The target is a DUF4363 family protein from Bacillota, with the sequence: MKKELIAGTLLILLLAASYYNVYWLDRFVGELEDEVILSRACMEAGQFTDAEASLRRAIDRWIAADGYTHIFIRHSEIDSATDAFYDLLSDVKARDTESAVGSTEKVMAHLQGLVGMERPTLGSIF

The starting binder is a nanobody, numbered sequentially along its chain rather than by an antibody scheme: QVQLVESGGGLVQPGRSLRLSCAASGYLPSDSSRAWYRQAPGKQRELVASILSTGILIYADSVKGRFTISRDNGKNTVYLQMNSLKPEDTAVYYCNVLRYNYWGQGTQVTVSS

Backbone model:
């Protein structure tokens, strides 16, 4: 039957799309984590201009992916991660390294939670 | 597991150049984000340069225009070309893999007359 061939093809396409989405999310989150890690390191070294630049790149990438991330991630989880990013940005702009370290941990926990929801992970923790 | 081996450090006069290498052994994706840090005695470790998995190159303000980071994915090696060295660049230089937090042993760079 033509209907059985069409259904089988659609299933294969859906499985391929699901696999690509997990791969993309892992790479995307990893890129954000890298920038946040650099921002923290710059804060601890007193490199405040470099810290803000790194964090703003991460935020820009996070915001730019908004349409895509809403397909796979609940709105409340996206809002919480966005709030954590902006809390961290506030600490970085204030040059408050002590608060920024704590805010970084919150951002990293949100990012690692996104990946953990897609696959089991033992988190790397600051 | 993964080991990072830095090389190329040494004693040089101000204004000279050095090239540091960081070779990874063990399994590590060749496009993993890498960074160079440095730590002078009695000072905090600071970022020098990074090459991200996206290809973005990042430099600390204190080294922009003098240092260049690059990589050879075929050898799983990251390089730091340090030109116009100053006494203030004297430090132990460390290679790091950002996401996995792997560190090398460090290589000493001394810039002195």
């Amino acid at each position: 039957m033509k209907k059985e061939l069409i259904a089988g093809t659609l299933l294969i396409l859906l499985l391929a799309a699901s696999y690509y989405n997990v791969y993309w999310l892992d790479r995307f989150v990893g890129e954000l984590e890298d920038e946040v890690i650099l921002s923290r390191a710059c804060m601890e070294a007193g490199q405040f201009t470099d810290a803000e630049a790194s964090l703003r790149r991460a935020i820009d990438r996070w915001i730019a992916a908004d349409g895509y991330t809403h397909i796979f991630i609940r709105h409340s989880e996206i809002d919480s991660a966005t709030d954590a990013f902006y809390d961290l940005l506030s600490d970085v702009k204030a040059r408050d390294t002590e608060s920024a370290v704590g805010s970084t941990e919150k951002v990293m926990a949100h990012l690692q939670g996104l990946v953990g929801m897609e696959r089991p992970t033992l988190g790397s923790i600051f | 597991q993964v080991q990072l081996v830095e090389s190329g450090g040494g004693l040089v006069q101000p204004g000279r150049s050095l090239r540091l290498s960081c070779a990874a052994s063990g399994y590590l994706p060749s496009d993993s984000s890498r960074a160079w840090y440095r730590q002078a005695p009695g000072k905090q470790r600071e970022l020098v340069a990074s090459i991200l998995s996206t290809g973005i190159l990042i430099y600390a303000d204190s080294v922009k225009g003098r240092f260049t980071i690059s990589r050879d994915n075929g050898k799983n090696t990251v390089y730091l070309q340090m030109n116009s060295l100053k006494p203030e660049d004297t430090a132990v230089y460390y290679c790091n893999v950002l996401r996995y937090n792997y560190w090398g042993q460090g290589t000493q760079v001394t810039v002195s007359s």

The site is mostly helical. An acidic stretch of the target, comprising Glu31, Glu33, Asp34 and Glu35, leads into nonpolar Ile37, Leu38 and Ala41, with Gln47 on a loop and Asp50 and Arg57 on the helix beyond. The binder's CDR2 and framework initially cover target Leu38 and Ala41, while CDR1 and CDR3 meet target Asp34. All structures and binding effects described here are computed, not measured. Mutations always refer to the binder, and each variant is made from and compared with the incumbent, the best design so far.

The first variant combines Asp31Glu in CDR1 with Ile56Thr and Leu57Ile in CDR2. Asp31 forms a salt bridge with target Arg27, while the other two have no lasting contact. The combination is predicted to enhance affinity and becomes the incumbent. Glu31 gives up the salt bridge, Thr56 grazes target Glu35 and Arg57, and Ile57 stays clear. Binder Tyr59 gains a backbone hydrogen bond to target Gln47, which may offset some lost framework packing, but no single mutation can be credited.

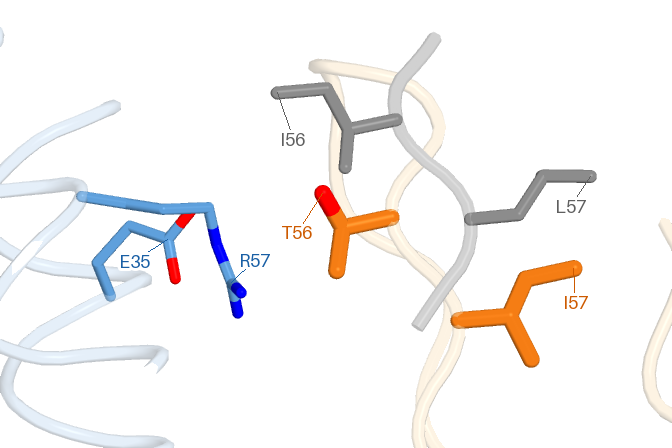
Ile56Thr and Leu57Ile near target Glu35 and Arg57, with old side chains in gray, new ones in orange and target residues in blue. These views use one predicted model apiece and draw its polar contacts as dashes; the discussion ignores those that don't recur across predictions.

Ser33His in CDR1 is paired with Tyr100Lys in CDR3. Ser33 hydrogen-bonds to target Asp34, and Tyr100 only brushes target Asp26. In the model, the pair seems to hurt binding severely, and no reliable pose emerges. Histidine may be too bulky for the place where a small hydroxyl meets the carboxylate, although the lysine could also be responsible.

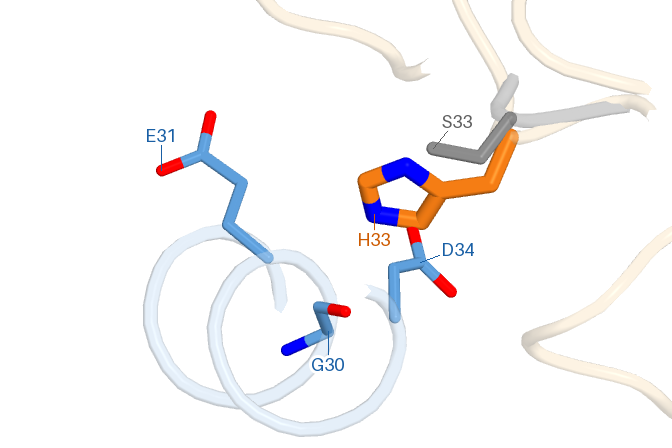
Ser33His, laid onto the incumbent's pose, beside target Gly30, Glu31 and Asp34.

The next variant carries Leu52Lys, Ser53Asn and Tyr100Met. In CDR2, Leu52 rests against target Glu35 and Leu38, and Ser53 lightly touches target Glu31 and Asp34; Tyr100 is peripheral. The predicted interaction loses much of its strength, and the binder cannot be placed with confidence. Lysine might seem suited to an acidic helix, but it replaces a nonpolar partner of target Leu38, a plausible cost among the three changes.

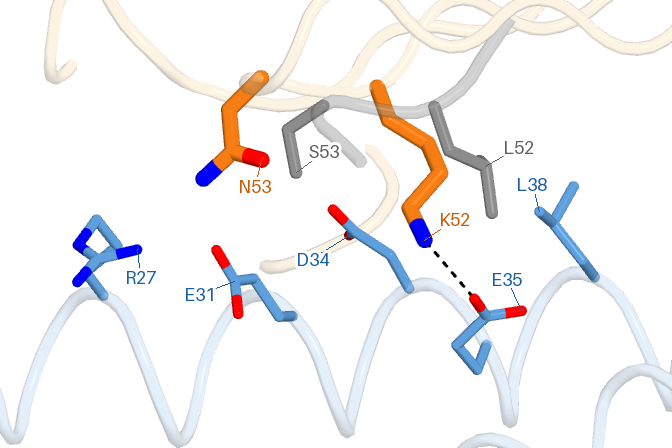
Leu52Lys and Ser53Asn with target Glu31, Asp34, Glu35 and Leu38.

Thr56Ile alone restores the original residue where threonine grazes target Glu35 and Arg57. For binding, it is predicted to be strongly detrimental. Ile56 finds no steady partner and the pose shifts, separating binder Leu52 from target Glu35, Thr54 from target Glu31, and Asp61 from its backbone hydrogen bond with target Gln47. In this background, threonine apparently helps seat the loop.

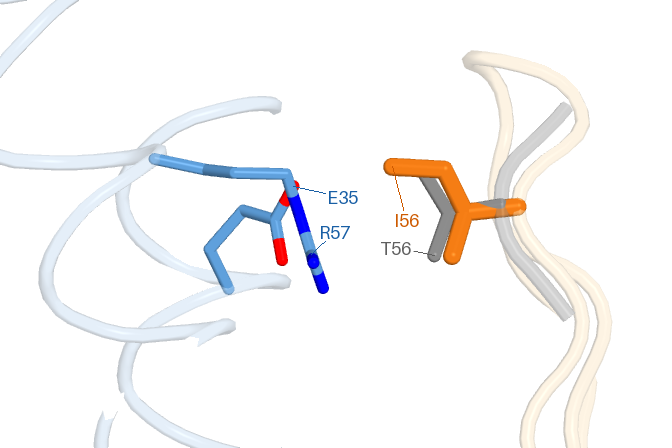
Thr56Ile near target Glu35 and Arg57.

Ile58Thr alters a CDR2 residue that lies against target Leu38. The variant gains predicted affinity and becomes the incumbent. Thr58 still reaches target Leu38 and now meets target Asp50, while binder Arg99 trades its salt bridge with target Asp26 for one with target Asp34. Threonine offers both a methyl and a hydroxyl, which probably suits this boundary between nonpolar and charged surface.

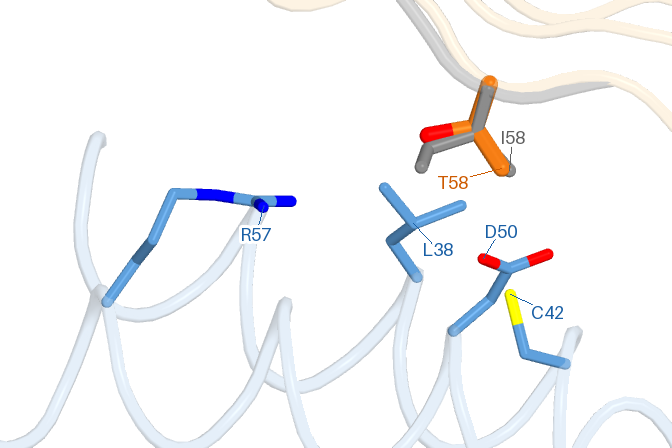
Ile58Thr among target Leu38, Cys42, Asp50 and Arg57.

Ser50His in CDR2 comes with Tyr102Phe in CDR3. Ser50 is at the fringe of target Leu38, and Tyr102 has no regular partner. The prediction is a large reduction in binding. His50 does pack against target Leu38, and Phe102 remains free, but binder Arg99 loses its salt bridge with target Asp34. The added ring may disturb the fit elsewhere, though the two mutations are not separated.

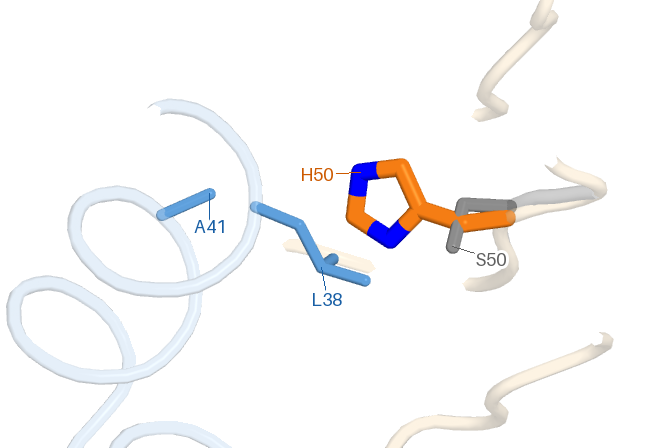
Ser50His beside target Leu38 and Ala41.

Leu52Asn and Tyr100Trp replace the leucine lying on target Glu35 and Leu38 and a tyrosine that now skims target Arg119. Together they are a strongly affinity-reducing change in the model, leaving no trustworthy pose. Polar asparagine would cover target Leu38 poorly, but Tyr100 has also changed in every variant so far that lacks a pose, so the cause remains ambiguous.

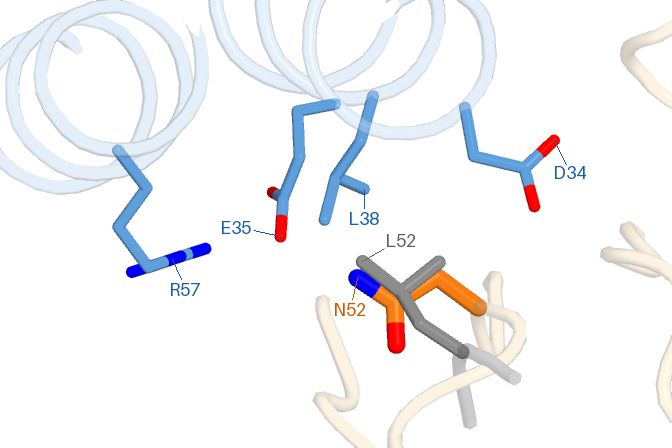
Leu52Asn with target Asp34, Glu35, Leu38 and Arg57.

Thr54Ile removes the hydroxyl from a CDR2 residue resting on target Glu31. By computation, it seems to hurt binding. Ile54 keeps that contact and binder Thr56 settles against target Arg57, but Thr58 leaves target Leu38, and Tyr59 and Asp61 lose their backbone hydrogen bonds to target Gln47. A larger, nonpolar side chain among carboxylates may nudge the whole segment out of position.

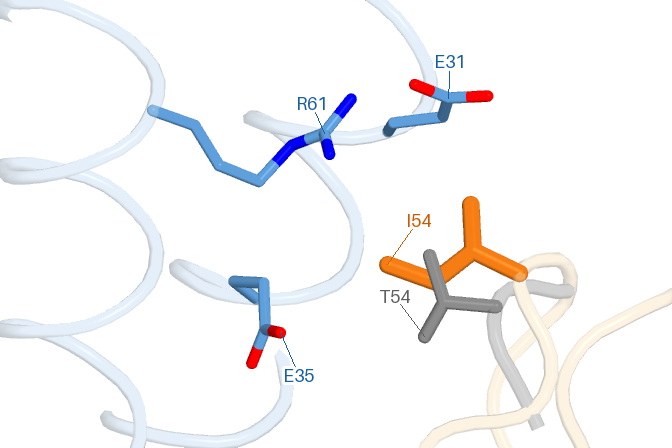
Thr54Ile near target Glu31, Glu35 and Arg61.

Arg99Lys keeps the positive charge in CDR3. Arg99 lies along target Gly30, Glu33, Asp34 and Arg119, hydrogen-bonding to the Gly30 backbone and forming both a salt bridge and a backbone hydrogen bond with Asp34. The modelled interaction loses strength against the incumbent. Lys99 makes only a salt bridge with target Glu33, and the binder's Thr58 contact with target Leu38 and backbone bonds to target Gln47 disappear. Charge alone appears not to replace the broad, flat guanidinium group.

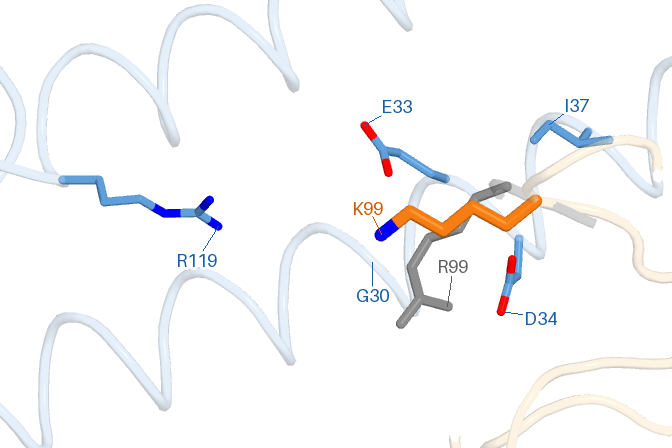
Arg99Lys with target Gly30, Glu33, Asp34 and Arg119.

Leu52Tyr, Thr58Ile and Tyr102Trp are introduced together. Leu52 and Thr58 share target Leu38, whereas Tyr102 has no stable contact. The set is predicted to be highly detrimental, with no dependable pose. Returning to Ile58 undoes an earlier gain, and a tyrosine ring at 52 may crowd the helix, but their shares are unknown.

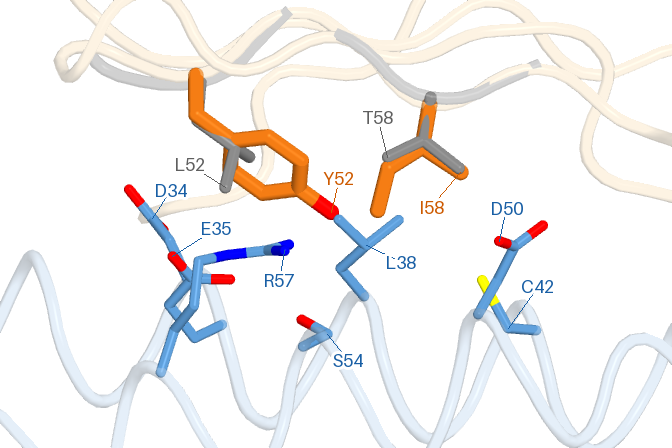
Leu52Tyr and Thr58Ile, laid onto the incumbent's pose, with target Glu35, Leu38, Asp50 and Arg57.

Leu52Ile and Leu98Ile accompany Tyr100Trp. Leu52 touches target Glu35 and Leu38, Leu98 in CDR3 touches target Asp34 and Ile37, and Tyr100 skims target Arg119. The variant loses a great deal of predicted affinity. Ile52 retains only target Glu35, Ile98 retains only target Ile37, and Trp100 has no steady partner; the backbone bonds to target Gln47 also go. Isoleucine branches closer to the backbone than leucine, so shape may matter here as much as hydrophobicity.

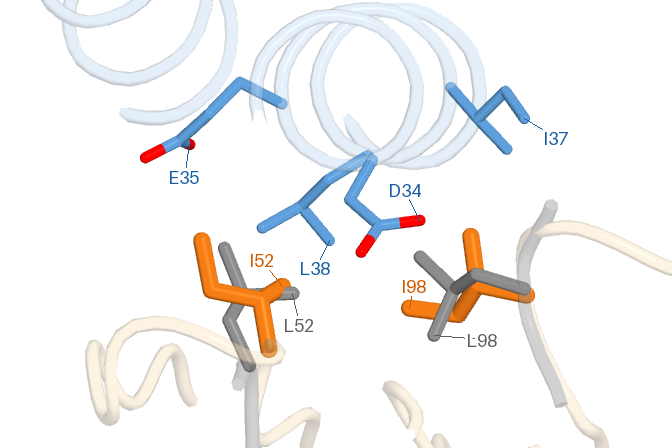
Leu52Ile and Leu98Ile against target Asp34, Glu35, Ile37 and Leu38.

Ser53Lys and Thr58Lys add positive charge to CDR2, where Ser53 brushes target Glu31 and Asp34 and Thr58 spans target Leu38 and Asp50. The computed result is much weaker binding. Neither lysine forms a salt bridge, Lys58 lies near target Arg57, and the pose moves. Repulsion from that arginine is a likely contributor, a reminder that this site is not uniformly acidic.

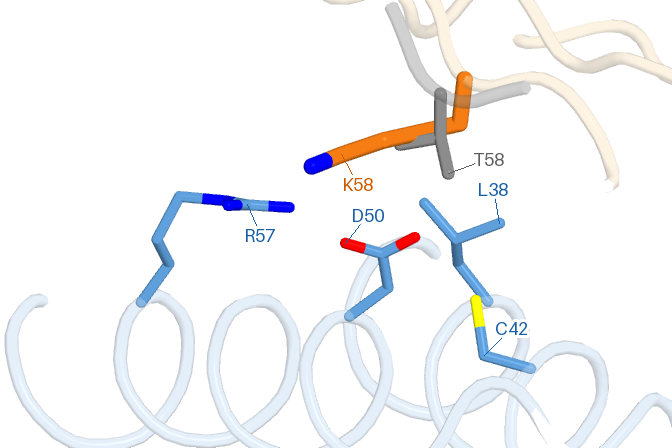
Thr58Lys among target Leu38, Cys42, Asp50 and Arg57.

Arg34Lys in CDR1 is combined with Thr56Ile. Binder Arg34 makes no sustained contact, and Thr56 just reaches target Arg57. This is predicted to be an affinity-enhancing change, and both mutations enter the incumbent. Lys34 also stays off the target, while Ile56 now packs against target Arg57, perhaps along its aliphatic stem. Thr56Ile fared badly earlier, so its effect appears to depend on context: Thr58, Lys34 or both may make the difference.

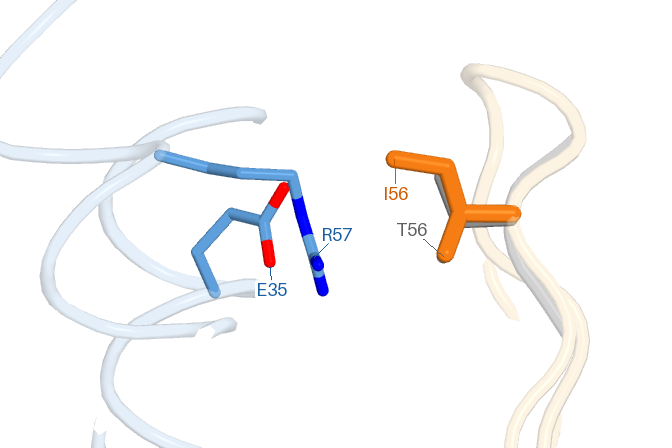
Thr56Ile beside target Glu35 and Arg57.

The following variant contains Thr58Arg, Tyr59Arg and Leu98Met. Thr58 contacts target Leu38 and Asp50, Tyr59 makes its backbone bond to target Gln47, and Leu98 lies on target Asp34 and Ile37. The modelled changes seem to hurt binding badly. Met98 extends to target Leu38, but Arg58 leaves that leucine and approaches target Arg57, which binder Ile56 no longer touches. Arg59 loses hold of target Gln47. Like-charge repulsion and the loosened loop probably outweigh the added packing.

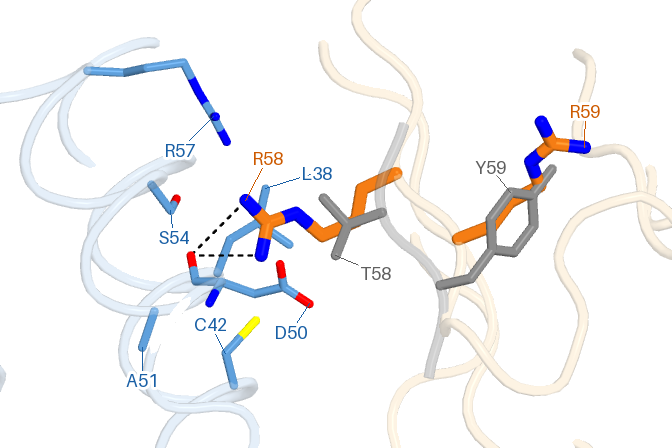
Thr58Arg and Tyr59Arg with target Leu38, Asp50, Ser54 and Arg57.

Leu52Ile, Thr54His and Thr58Asp all fall in CDR2, whose existing residues cover target Glu31, Glu35, Leu38 and Asp50. The predicted interaction is far weaker than the incumbent's. Individually the new contacts look attractive: Ile52 keeps the leucine's partners, His54 hydrogen-bonds to target Glu35, and Asp58 forms a salt bridge with target Arg57. However, the pose shifts, and binder Ser33, Leu47 and Tyr59 give up contacts with target Asp34, Ala41 and Gln47, respectively. The new pairings may come at the expense of overall fit.

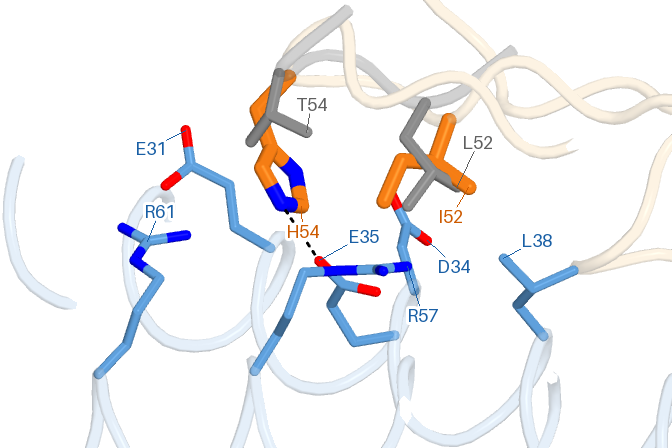
Leu52Ile and Thr54His with target Glu31, Asp34, Glu35 and Leu38.

Arg99Gln removes the charge from the residue that lies along target Gly30 and Glu33 and forms a salt bridge with target Asp34. For binding, the mutation is predicted to be detrimental. Gln99 hydrogen-bonds to target Asp34, Arg119 and the Gly30 backbone, but cannot form a salt bridge. Taken with the lysine variant, this suggests that the position needs both arginine's charge and its shape.

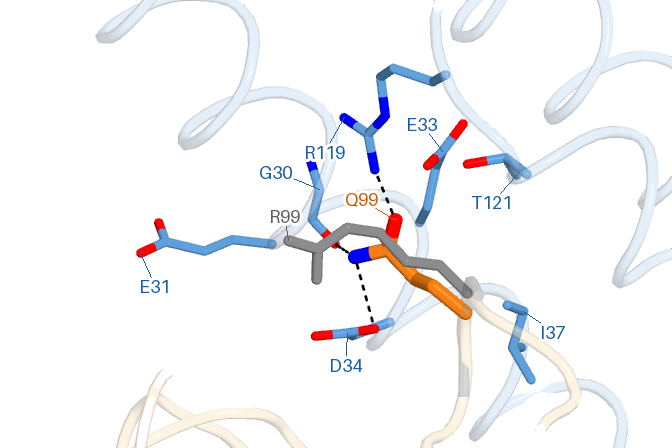
Arg99Gln with target Gly30, Glu33, Asp34 and Arg119.

Tyr102Ile replaces a CDR3 ring that has no persistent target contact. The variant roughly keeps its predicted affinity, and the incumbent stays. Ile102 is likewise uninvolved, which probably explains the tolerance. Binder Arg99 picks up salt bridges with target Asp26 and Glu33 while packing less on target Asp34, to no net benefit.

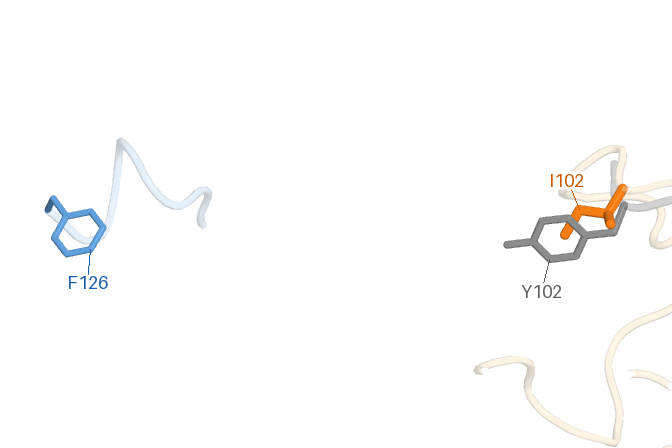
Tyr102Ile with target Phe126.

Asn101Gly deletes another CDR3 side chain without a steady partner. The prediction is essentially no effect on binding, and the mutation is not kept. Gly101 only grazes target Thr121 and Ile125, consistent with a position at the edge of the interface.

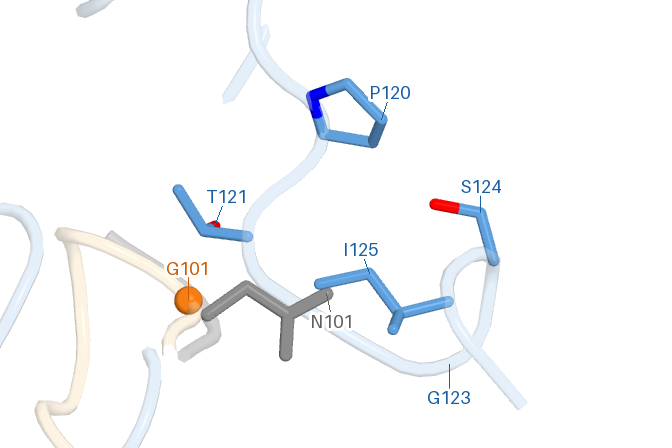
Asn101Gly near target Pro120, Thr121 and Ile125.

The best design overall carries Asp31Glu, Arg34Lys, Leu57Ile and Ile58Thr, with position 56 back at isoleucine. It has a confidently modelled interface and is predicted to bind far better than the starting nanobody. Its sequence is: QVQLVESGGGLVQPGRSLRLSCAASGYLPSESSKAWYRQAPGKQRELVASILSTGIITYADSVKGRFTISRDNGKNTVYLQMNSLKPEDTAVYYCNVLRYNYWGQGTQVTVSS

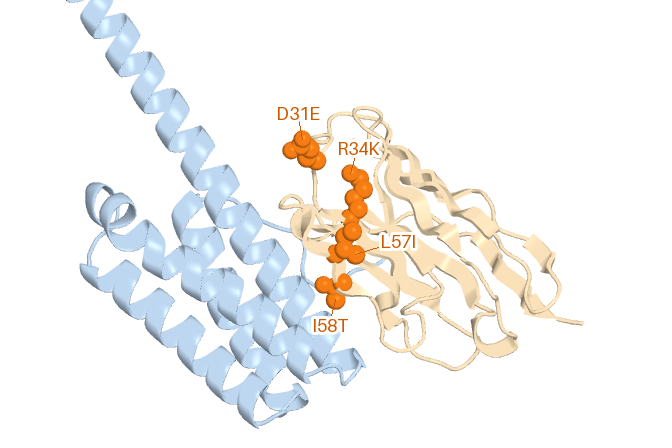
The final complex, with the target in pale blue, the binder in pale orange and side chains that differ from the start as orange spheres.

The predictions favor a binder that grips target Asp34 and covers the nonpolar patch beside it. The clearest preferences, from single mutations, are arginine at 99 for target Asp34, threonine at 58 between target Leu38 and Asp50, and threonine over isoleucine at 54 against target Glu31. Small, polar Ser33 at target Asp34, Leu52 on target Leu38 and Leu98 on target Ile37 also appear worth keeping, although they, like Tyr100, were changed only in combinations. Isoleucine at 56 can pack on target Arg57, but is favored only in the background containing Lys34 and Thr58.

At the far end of the site, the favored pose keeps backbone hydrogen bonds from binder Tyr59 and Asp61 to target Gln47, with Leu47 on target Ala41 and Lys64 paired with target Asp50. Positions 101 and 102 tolerate the single changes tried. The predictions argue against charged residues at 58, bulky rings at 33, 50 or 52, and any new contact that pulls the binder out of this pose.